# Shaping a nanobody against a DUF4178 protein

The starting nanobody sits across the strands and loops of its target, a DUF4178 domain-containing protein from Flavobacteriaceae. Every structure and binding outcome here is computed, not measured.

Target sequence: MNQKDVISILGKPDRKYLEEDTDDNELVLEWKSLMLRLTFYRDENNRFGYLRTRNKNFSFESKAIINQPIEIVKKEVFKNAEYWEIDEYNFMRVYFNEENWIALNCEYDLVLEIEMGVPFRNDSDYNWPK

Starting design: EVQLVESGGGLVQPGGSLTLSCAASGFTSHEHWDAWYRQAPGKKRELVAGIEDDGYAWYDDSVKGRFTISRDNAKNSVYLQMNSLRAEDTAVYYCARSPGTLSMRNSDVWGQGTLVTVSS

The predicted pose of the binder on its target:
Amino acid sequence: MNQKDVISILGKPDRKYLEEDTDDNELVLEWKSLMLRLTFYRDENNRFGYLRTRNKNFSFESKAIINQPIEIVKKEVFKNAEYWEIDEYNFMRVYFNEENWIALNCEYDLVLEIEMGVPFRNDSDYNWPK
Amino acid sequence: EVQLVESGGGLVQPGGSLTLSCAASGFTSHEHWDAWYRQAPGKKRELVAGIEDDGYAWYDDSVKGRFTISRDNAKNSVYLQMNSLRAEDTAVYYCARSPGTLSMRNSDVWGQGTLVTVSS
Repeated sequence: MNQKDVISILGKPDRKYLEEDTDDNELVLEWKSLMLRLTFYRDENNRFGYLRTRNKNFSFESKAIINQPIEIVKKEVFKNAEYWEIDEYNFMRVYFNEENWIALNCEYDLVLEIEMGVPFRNDSDYNWPK
Repeated sequence: EVQLVESGGGLVQPGGSLTLSCAASGFTSHEHWDAWYRQAPGKKRELVAGIEDDGYAWYDDSVKGRFTISRDNAKNSVYLQMNSLRAEDTAVYYCARSPGTLSMRNSDVWGQGTLVTVSS
């Protein structure tokens, strides 16, 4: 999936910029009204890399993630993701599954934001969300 | 390189207000978040509030409704408005910047801190 495909589905983004901390390798498209960012990797022929969203209407496999309890999301949405690295910042927690490239950013036990990408080595085997 | 410089600390009476500022200099990233931490004597450094580059903000429960974090991207600056200050807010306040959400695990750049004392 490339930028043209995404724009045909979501419409024109509000912002488009190169991320300087990645030596301009990451191209970011942002839709503020959708609370959605998509990142594309320029050194991999502008392929879709990952999404980032706080939108409560976002779903994966028809299951809600945002504002859901973290243990429900881990158990019912990402049941094949077994190992989660946890970083804690008193009221914030980040649950990261490196194998599937999933980050769940939580306030206490509620998911506030998800980042979800495709592993670089095996992106041809990855089921792209539609 | 990014440098963070805090200012605005001082002595204030209970119920008073202060605005802390964090000025960033160096190369600017769009995908980052900034935070205010505080450390009281003998206590661990605690996250107080954070803000994304797009303005989304979050707060520790102990400061919700009293503190407001904001940013001015044109000035590459982050602010913490502190109202209804209490003695337990006495601490050194630090700003920090982390790249992106997947990098939230550790803040990479810290300021030197600014002291806030809430005392009669």

Numbering is sequential along each chain, and residues belong to the binder unless marked as the target's. CDR1 lies beside target E19, CDR2 faces target R37, R52 and R54, and CDR3 reaches target F96 and E115. The framework rests against target F91.

## L102T

Problem: L102 in CDR3 nestles against target F96, W101, A103 and E115. How does threonine compare?

Solution: It is predicted to impair binding, and no reliable pose emerges. A shorter, more polar side chain probably covers this largely hydrophobic patch poorly.

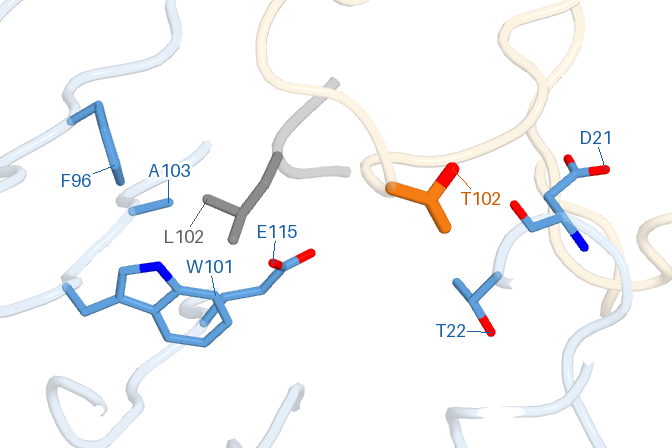
L102T overlaid on the earlier pose near target F96 and W101, with the old side chain gray, the new orange and target residues blue. These views use one predicted model apiece and draw its polar contacts as dashes; the text goes by what most predictions agree on, which may be fewer bonds.

## S29F, R105K and N106Y

Problem: S29 in CDR1 hydrogen-bonds to target E19 and D21. In CDR3, R105 forms salt bridges with target E85 and D87, and N106 grazes target Y89. What follows from changing all three?

Solution: The model finds binding less likely and cannot place the candidate confidently. Phenylalanine lacks serine's hydroxyl, and lysine may span two carboxylates less well than arginine.

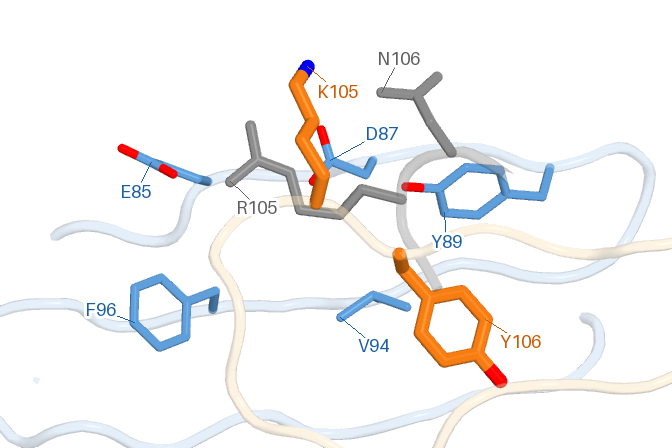
R105K and N106Y near target E85, D87 and Y89.

## S29F, H30S and R105W

Problem: Alongside S29 and R105, this candidate changes H30, which leans on target Y17. How does it fare?

Solution: The changes are predicted to destabilize the complex, leaving its geometry uncertain. Lost hydrogen bonds, ring packing or salt bridges could each contribute.

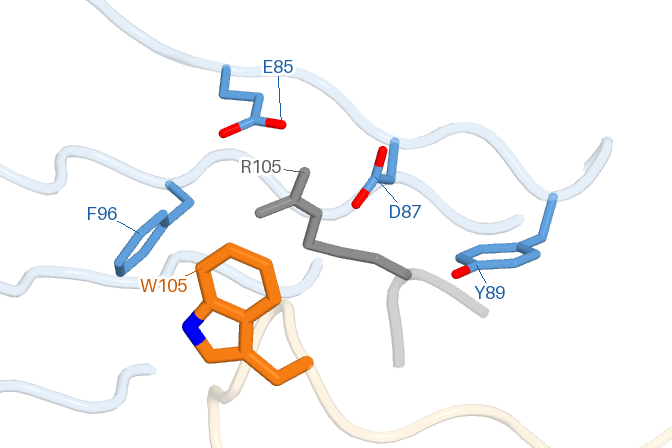
R105W overlaid on the earlier pose near target E85 and D87.

## S29G, H30Y and T101L

Problem: S29 and H30 both contact target E19, while T101 in CDR3 only brushes target E115. What do these replacements do?

Solution: Predicted binding is impaired, with no dependable pose. Glycine may loosen CDR1, and leucine may suit its acidic neighborhood poorly.

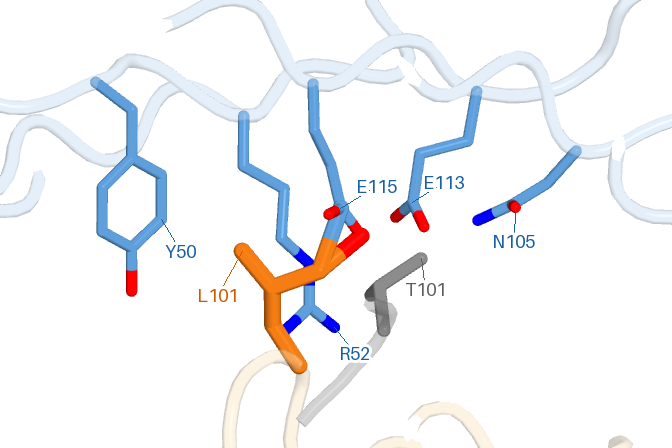
T101L near target Y50, N105 and E115.

## T28Y, S29K and L102V

Problem: T28 skims target E20, S29 bonds to nearby acids, and L102 meets the hydrophobic patch. What is the combined effect?

Solution: This candidate is less likely to bind, by the model, and its placement is unresolved. Valine may share threonine's short reach, though the CDR1 changes could also matter.

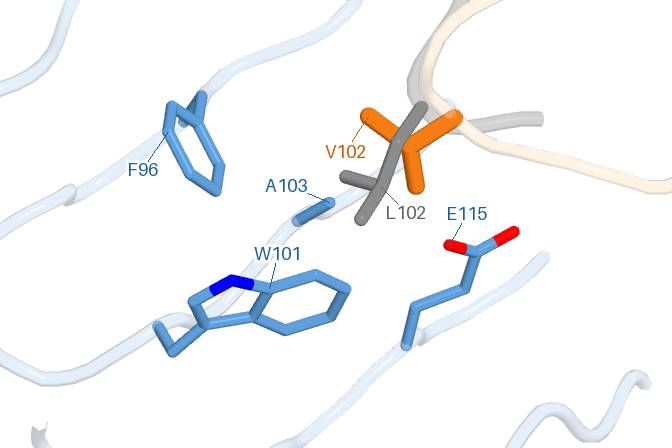
L102V near target F96, W101 and A103.

## E31N, S98K and T101H

Problem: E31 in CDR1 pairs with target R52 but lies near target E19 and E26. In CDR3, S98 has no lasting contact and T101 hardly any. Which way does binding move?

Solution: The changes are predicted to stabilize the complex, and this becomes the working design. N31 keeps hydrogen bonds to target E19 and Y50, presumably with less repulsion. H101 packs against target V94, N105 and E115, hydrogen-bonding to the last two, while K98 grazes target Y89. No single change can take the credit.

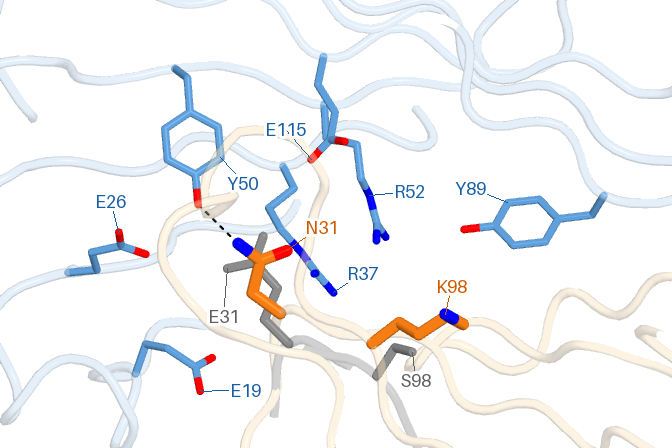
E31N and S98K with target E19, E26, R52 and Y89.

## L102I

Problem: L102 now touches target Y50, F96, W101, E115 and M116. How does its isomer behave?

Solution: Isoleucine is predicted to impair binding and yields no trustworthy pose. Size and hydrophobicity are nearly unchanged, so branching next to the backbone is the likely difficulty.

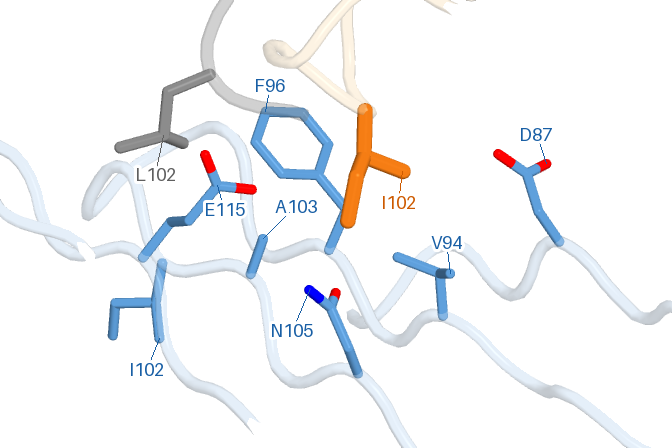
L102I overlaid on the earlier pose near target V94, F96 and E115.

## T28M, Y56H and S103G

Problem: T28's backbone bonds to target E20, Y56 in CDR2 lies against target R54, and S103 in CDR3 has no regular partner. What happens when they change?

Solution: The modelled complex is destabilized, its arrangement unclear. Histidine may offer arginine a poorer aromatic face, or glycine may make CDR3 too flexible.

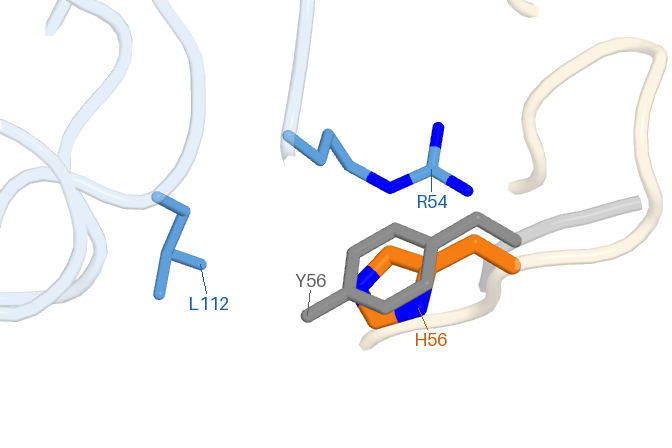
Y56H near target R54 and L112.

## N31L

Problem: N31 hydrogen-bonds to target Y50 and, through its backbone, target E19. What does leucine do here?

Solution: It is predicted to improve binding greatly and is carried forward. L31 keeps the backbone bond and packs against target Y17, E19 and R37. The pose shifts: H30 gains a hydrogen bond to target E19, while H101 loses several contacts. Covering the nonpolar parts of these target side chains seems worth more than asparagine's hydrogen bond.

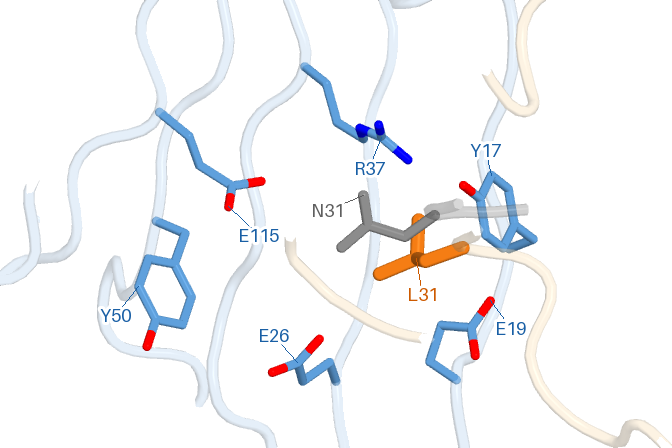
N31L among target Y17, E19, R37 and Y50.

## D53T

Problem: D53 in CDR2 forms salt bridges with target R37 and R52 but sits near target E30. What comes of neutralizing it?

Solution: Binding becomes far less likely by the model, which finds no convincing pose. Attraction to the arginines probably outweighs repulsion from the glutamate.

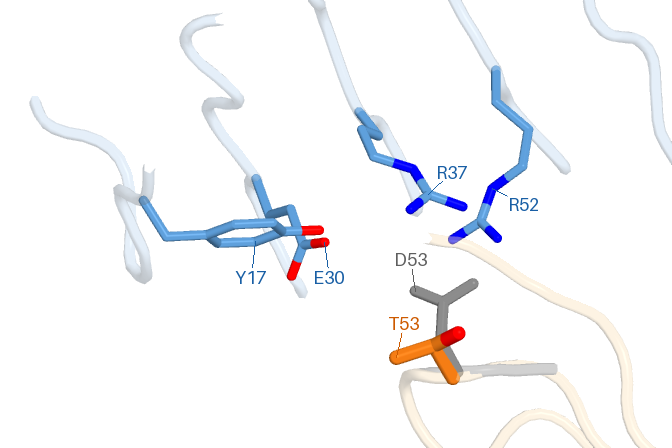
D53T overlaid on the earlier pose near target E30, R37 and R52.

## E52M, Y59I, L102I and S103T

Problem: In CDR2, E52 pairs with target R52 and R54, and Y59 brushes target F91. L102 touches target F96, and S103 bonds to target E115. How does this combination fare?

Solution: It is predicted to destabilize the complex. In a shifted pose, M52 meets target R54 and F91, I59 has no stable contact, I102 meets target Y89 and V94, and T103 meets target F96. This packing apparently cannot repay the lost salt bridges and hydrogen bonds.

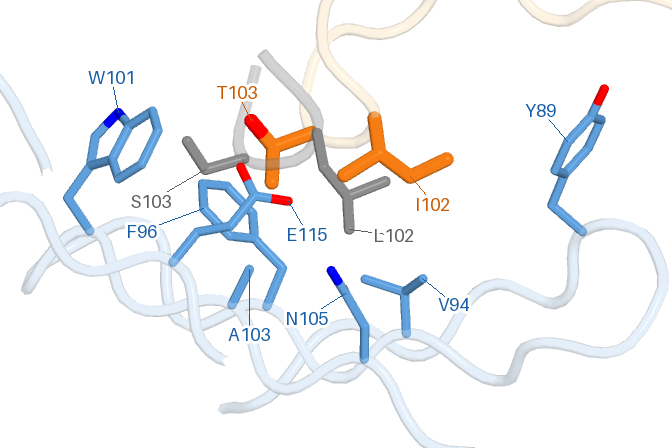
L102I and S103T near target Y89, V94 and F96.

## D53N, Y56R, K98F and L102K

Problem: D53 and Y56 engage the target's arginines, K98 grazes target Y89, and L102 contacts target F96. What results from redistributing charge?

Solution: Predicted binding is severely impaired, and no pose is credible. Plausibly, CDR2 becomes too positive for the arginines, while K102 brings charge to a hydrophobic patch.

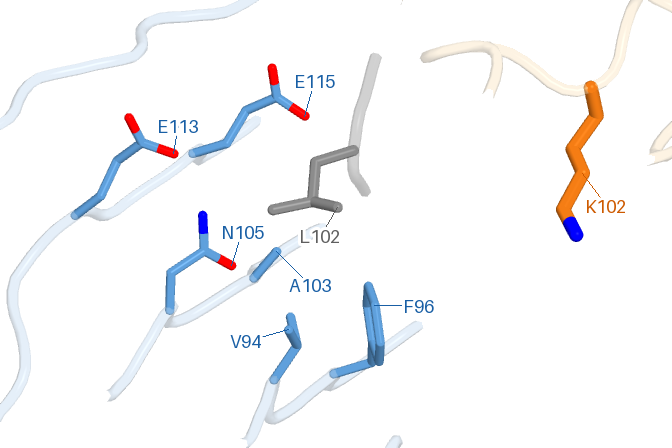
L102K overlaid on the earlier pose near target V94, F96 and E115.

## K98Y

Problem: K98 scarcely reaches target Y89. How does an aromatic ring compare?

Solution: It is predicted to destabilize the complex greatly. Y98 packs against target Y89 and CDR3 gains other contacts, but D53 and D54 lose salt bridges to target R52. That trade may be costly, although the contacts do not clearly explain so large an effect.

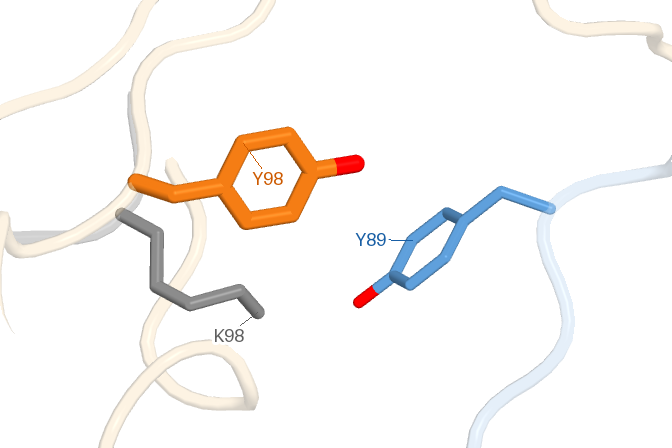
K98Y beside target Y89.

## D53E, S103D and M104T

Problem: D53 bridges target R37 and R52, S103 bonds to target E115, and M104 skims target Y50. What do these changes bring?

Solution: The model makes binding much less likely, with no settled pose. E53 may be too long for its site, and D103 may repel target E115.

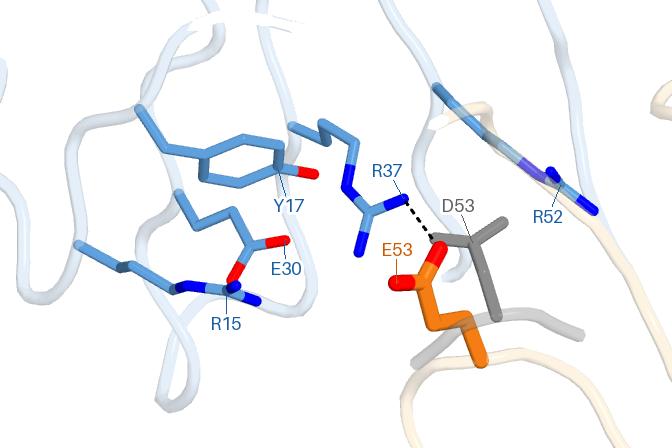
D53E near target E30, R37 and R52.

## T28R, L31I, Y56F and W58R

Problem: T28 brushes target D21, and L31 covers target Y17, E19 and R37. In CDR2, Y56 meets target R54, and W58 meets target F91, M92 and L112. What is the net effect?

Solution: Predicted binding improves, and all four changes enter the working design. R28 rests on target D21, I31 retains target E19 and R37, and F56 retains target R54. R58 still packs against target F91 and M92, adding hydrogen bonds to target N105 and the backbone of target C106. These bonds may help, but their contribution is not isolated.

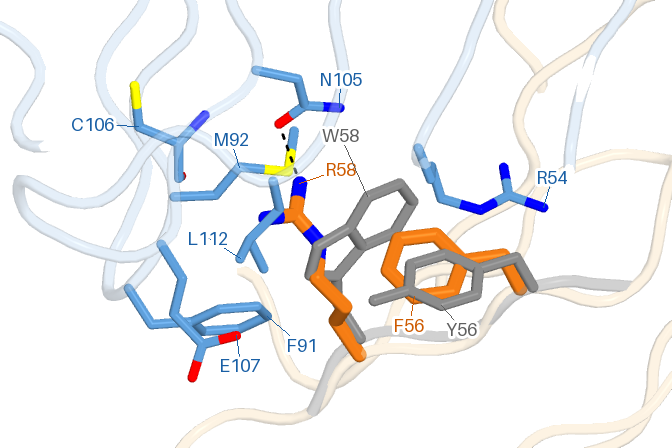
W58R and Y56F near target R54, F91, N105 and C106.

## R58Q

Problem: R58 contacts target F91, M92, N105 and C106. How does neutral glutamine compare?

Solution: Predicted binding is about the same, and R58 stays. Q58 keeps the packing against target F91 and the hydrogen bond to target N105, suggesting that positive charge is dispensable here.

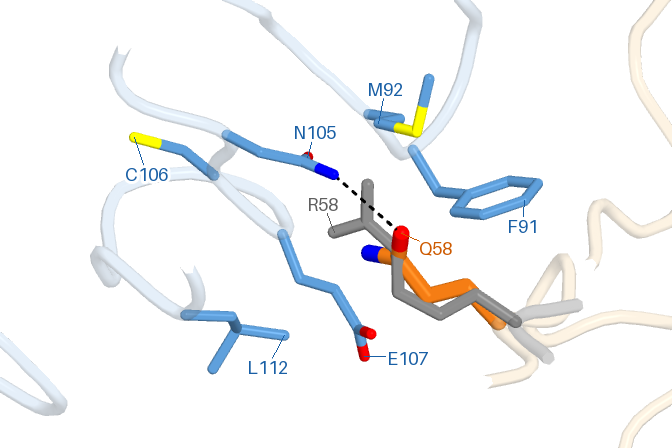
R58Q near target F91, M92 and N105.

## R28T

Problem: R28 lies against target D21. What does restoring threonine do?

Solution: Modelled stability is essentially unchanged, so R28 remains. T28 hydrogen-bonds to target D21, and either contact appears adequate.

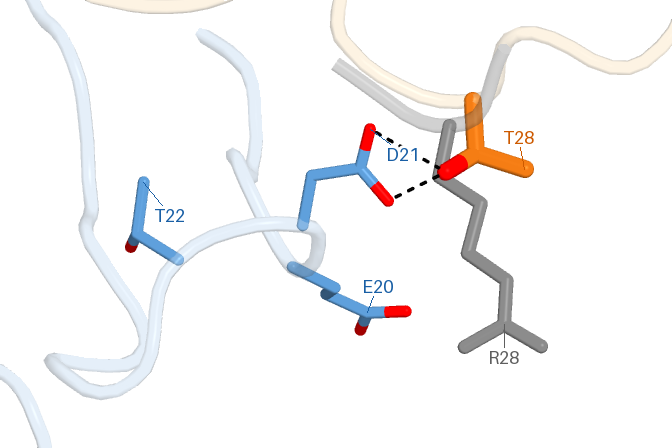
R28T near target E20 and D21.

## What this target wants

The best design carries T28R, E31I, Y56F, W58R, S98K and T101H. By the model, it is far more likely to bind than the start, and its interface is confidently placed.

Final design: EVQLVESGGGLVQPGGSLTLSCAASGFRSHIHWDAWYRQAPGKKRELVAGIEDDGFARYDDSVKGRFTISRDNAKNSVYLQMNSLRAEDTAVYYCARKPGHLSMRNSDVWGQGTLVTVSS

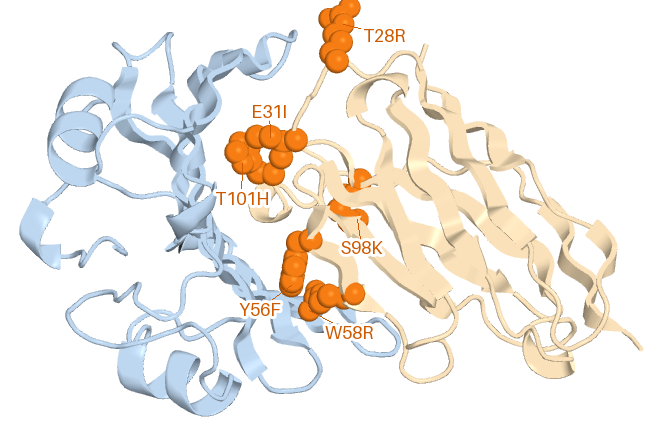
The final complex, with the target pale blue, the binder pale orange and side chains that differ from the start as orange spheres.

In CDR1, the predictions favor leucine or isoleucine at 31, packed against target E19 and R37, with S29 and H30 supplying hydrogen bonds. In CDR2, they favor acids at 52 to 54 facing the target's arginines, especially aspartate at 53. Phenylalanine or tyrosine suits 56, and arginine or glutamine at 58 can both pack and hydrogen-bond.

In CDR3, the favored arrangement has leucine at 102, H101 and S103 bonding to target E115, and R105 pairing with target E85 and D87, though only the leucine is tested alone.

The clearest predicted liabilities are threonine at 53, tyrosine at 98 and β-branched residues at 102. An acid at 31, beside the target's own acids, is probably also best avoided.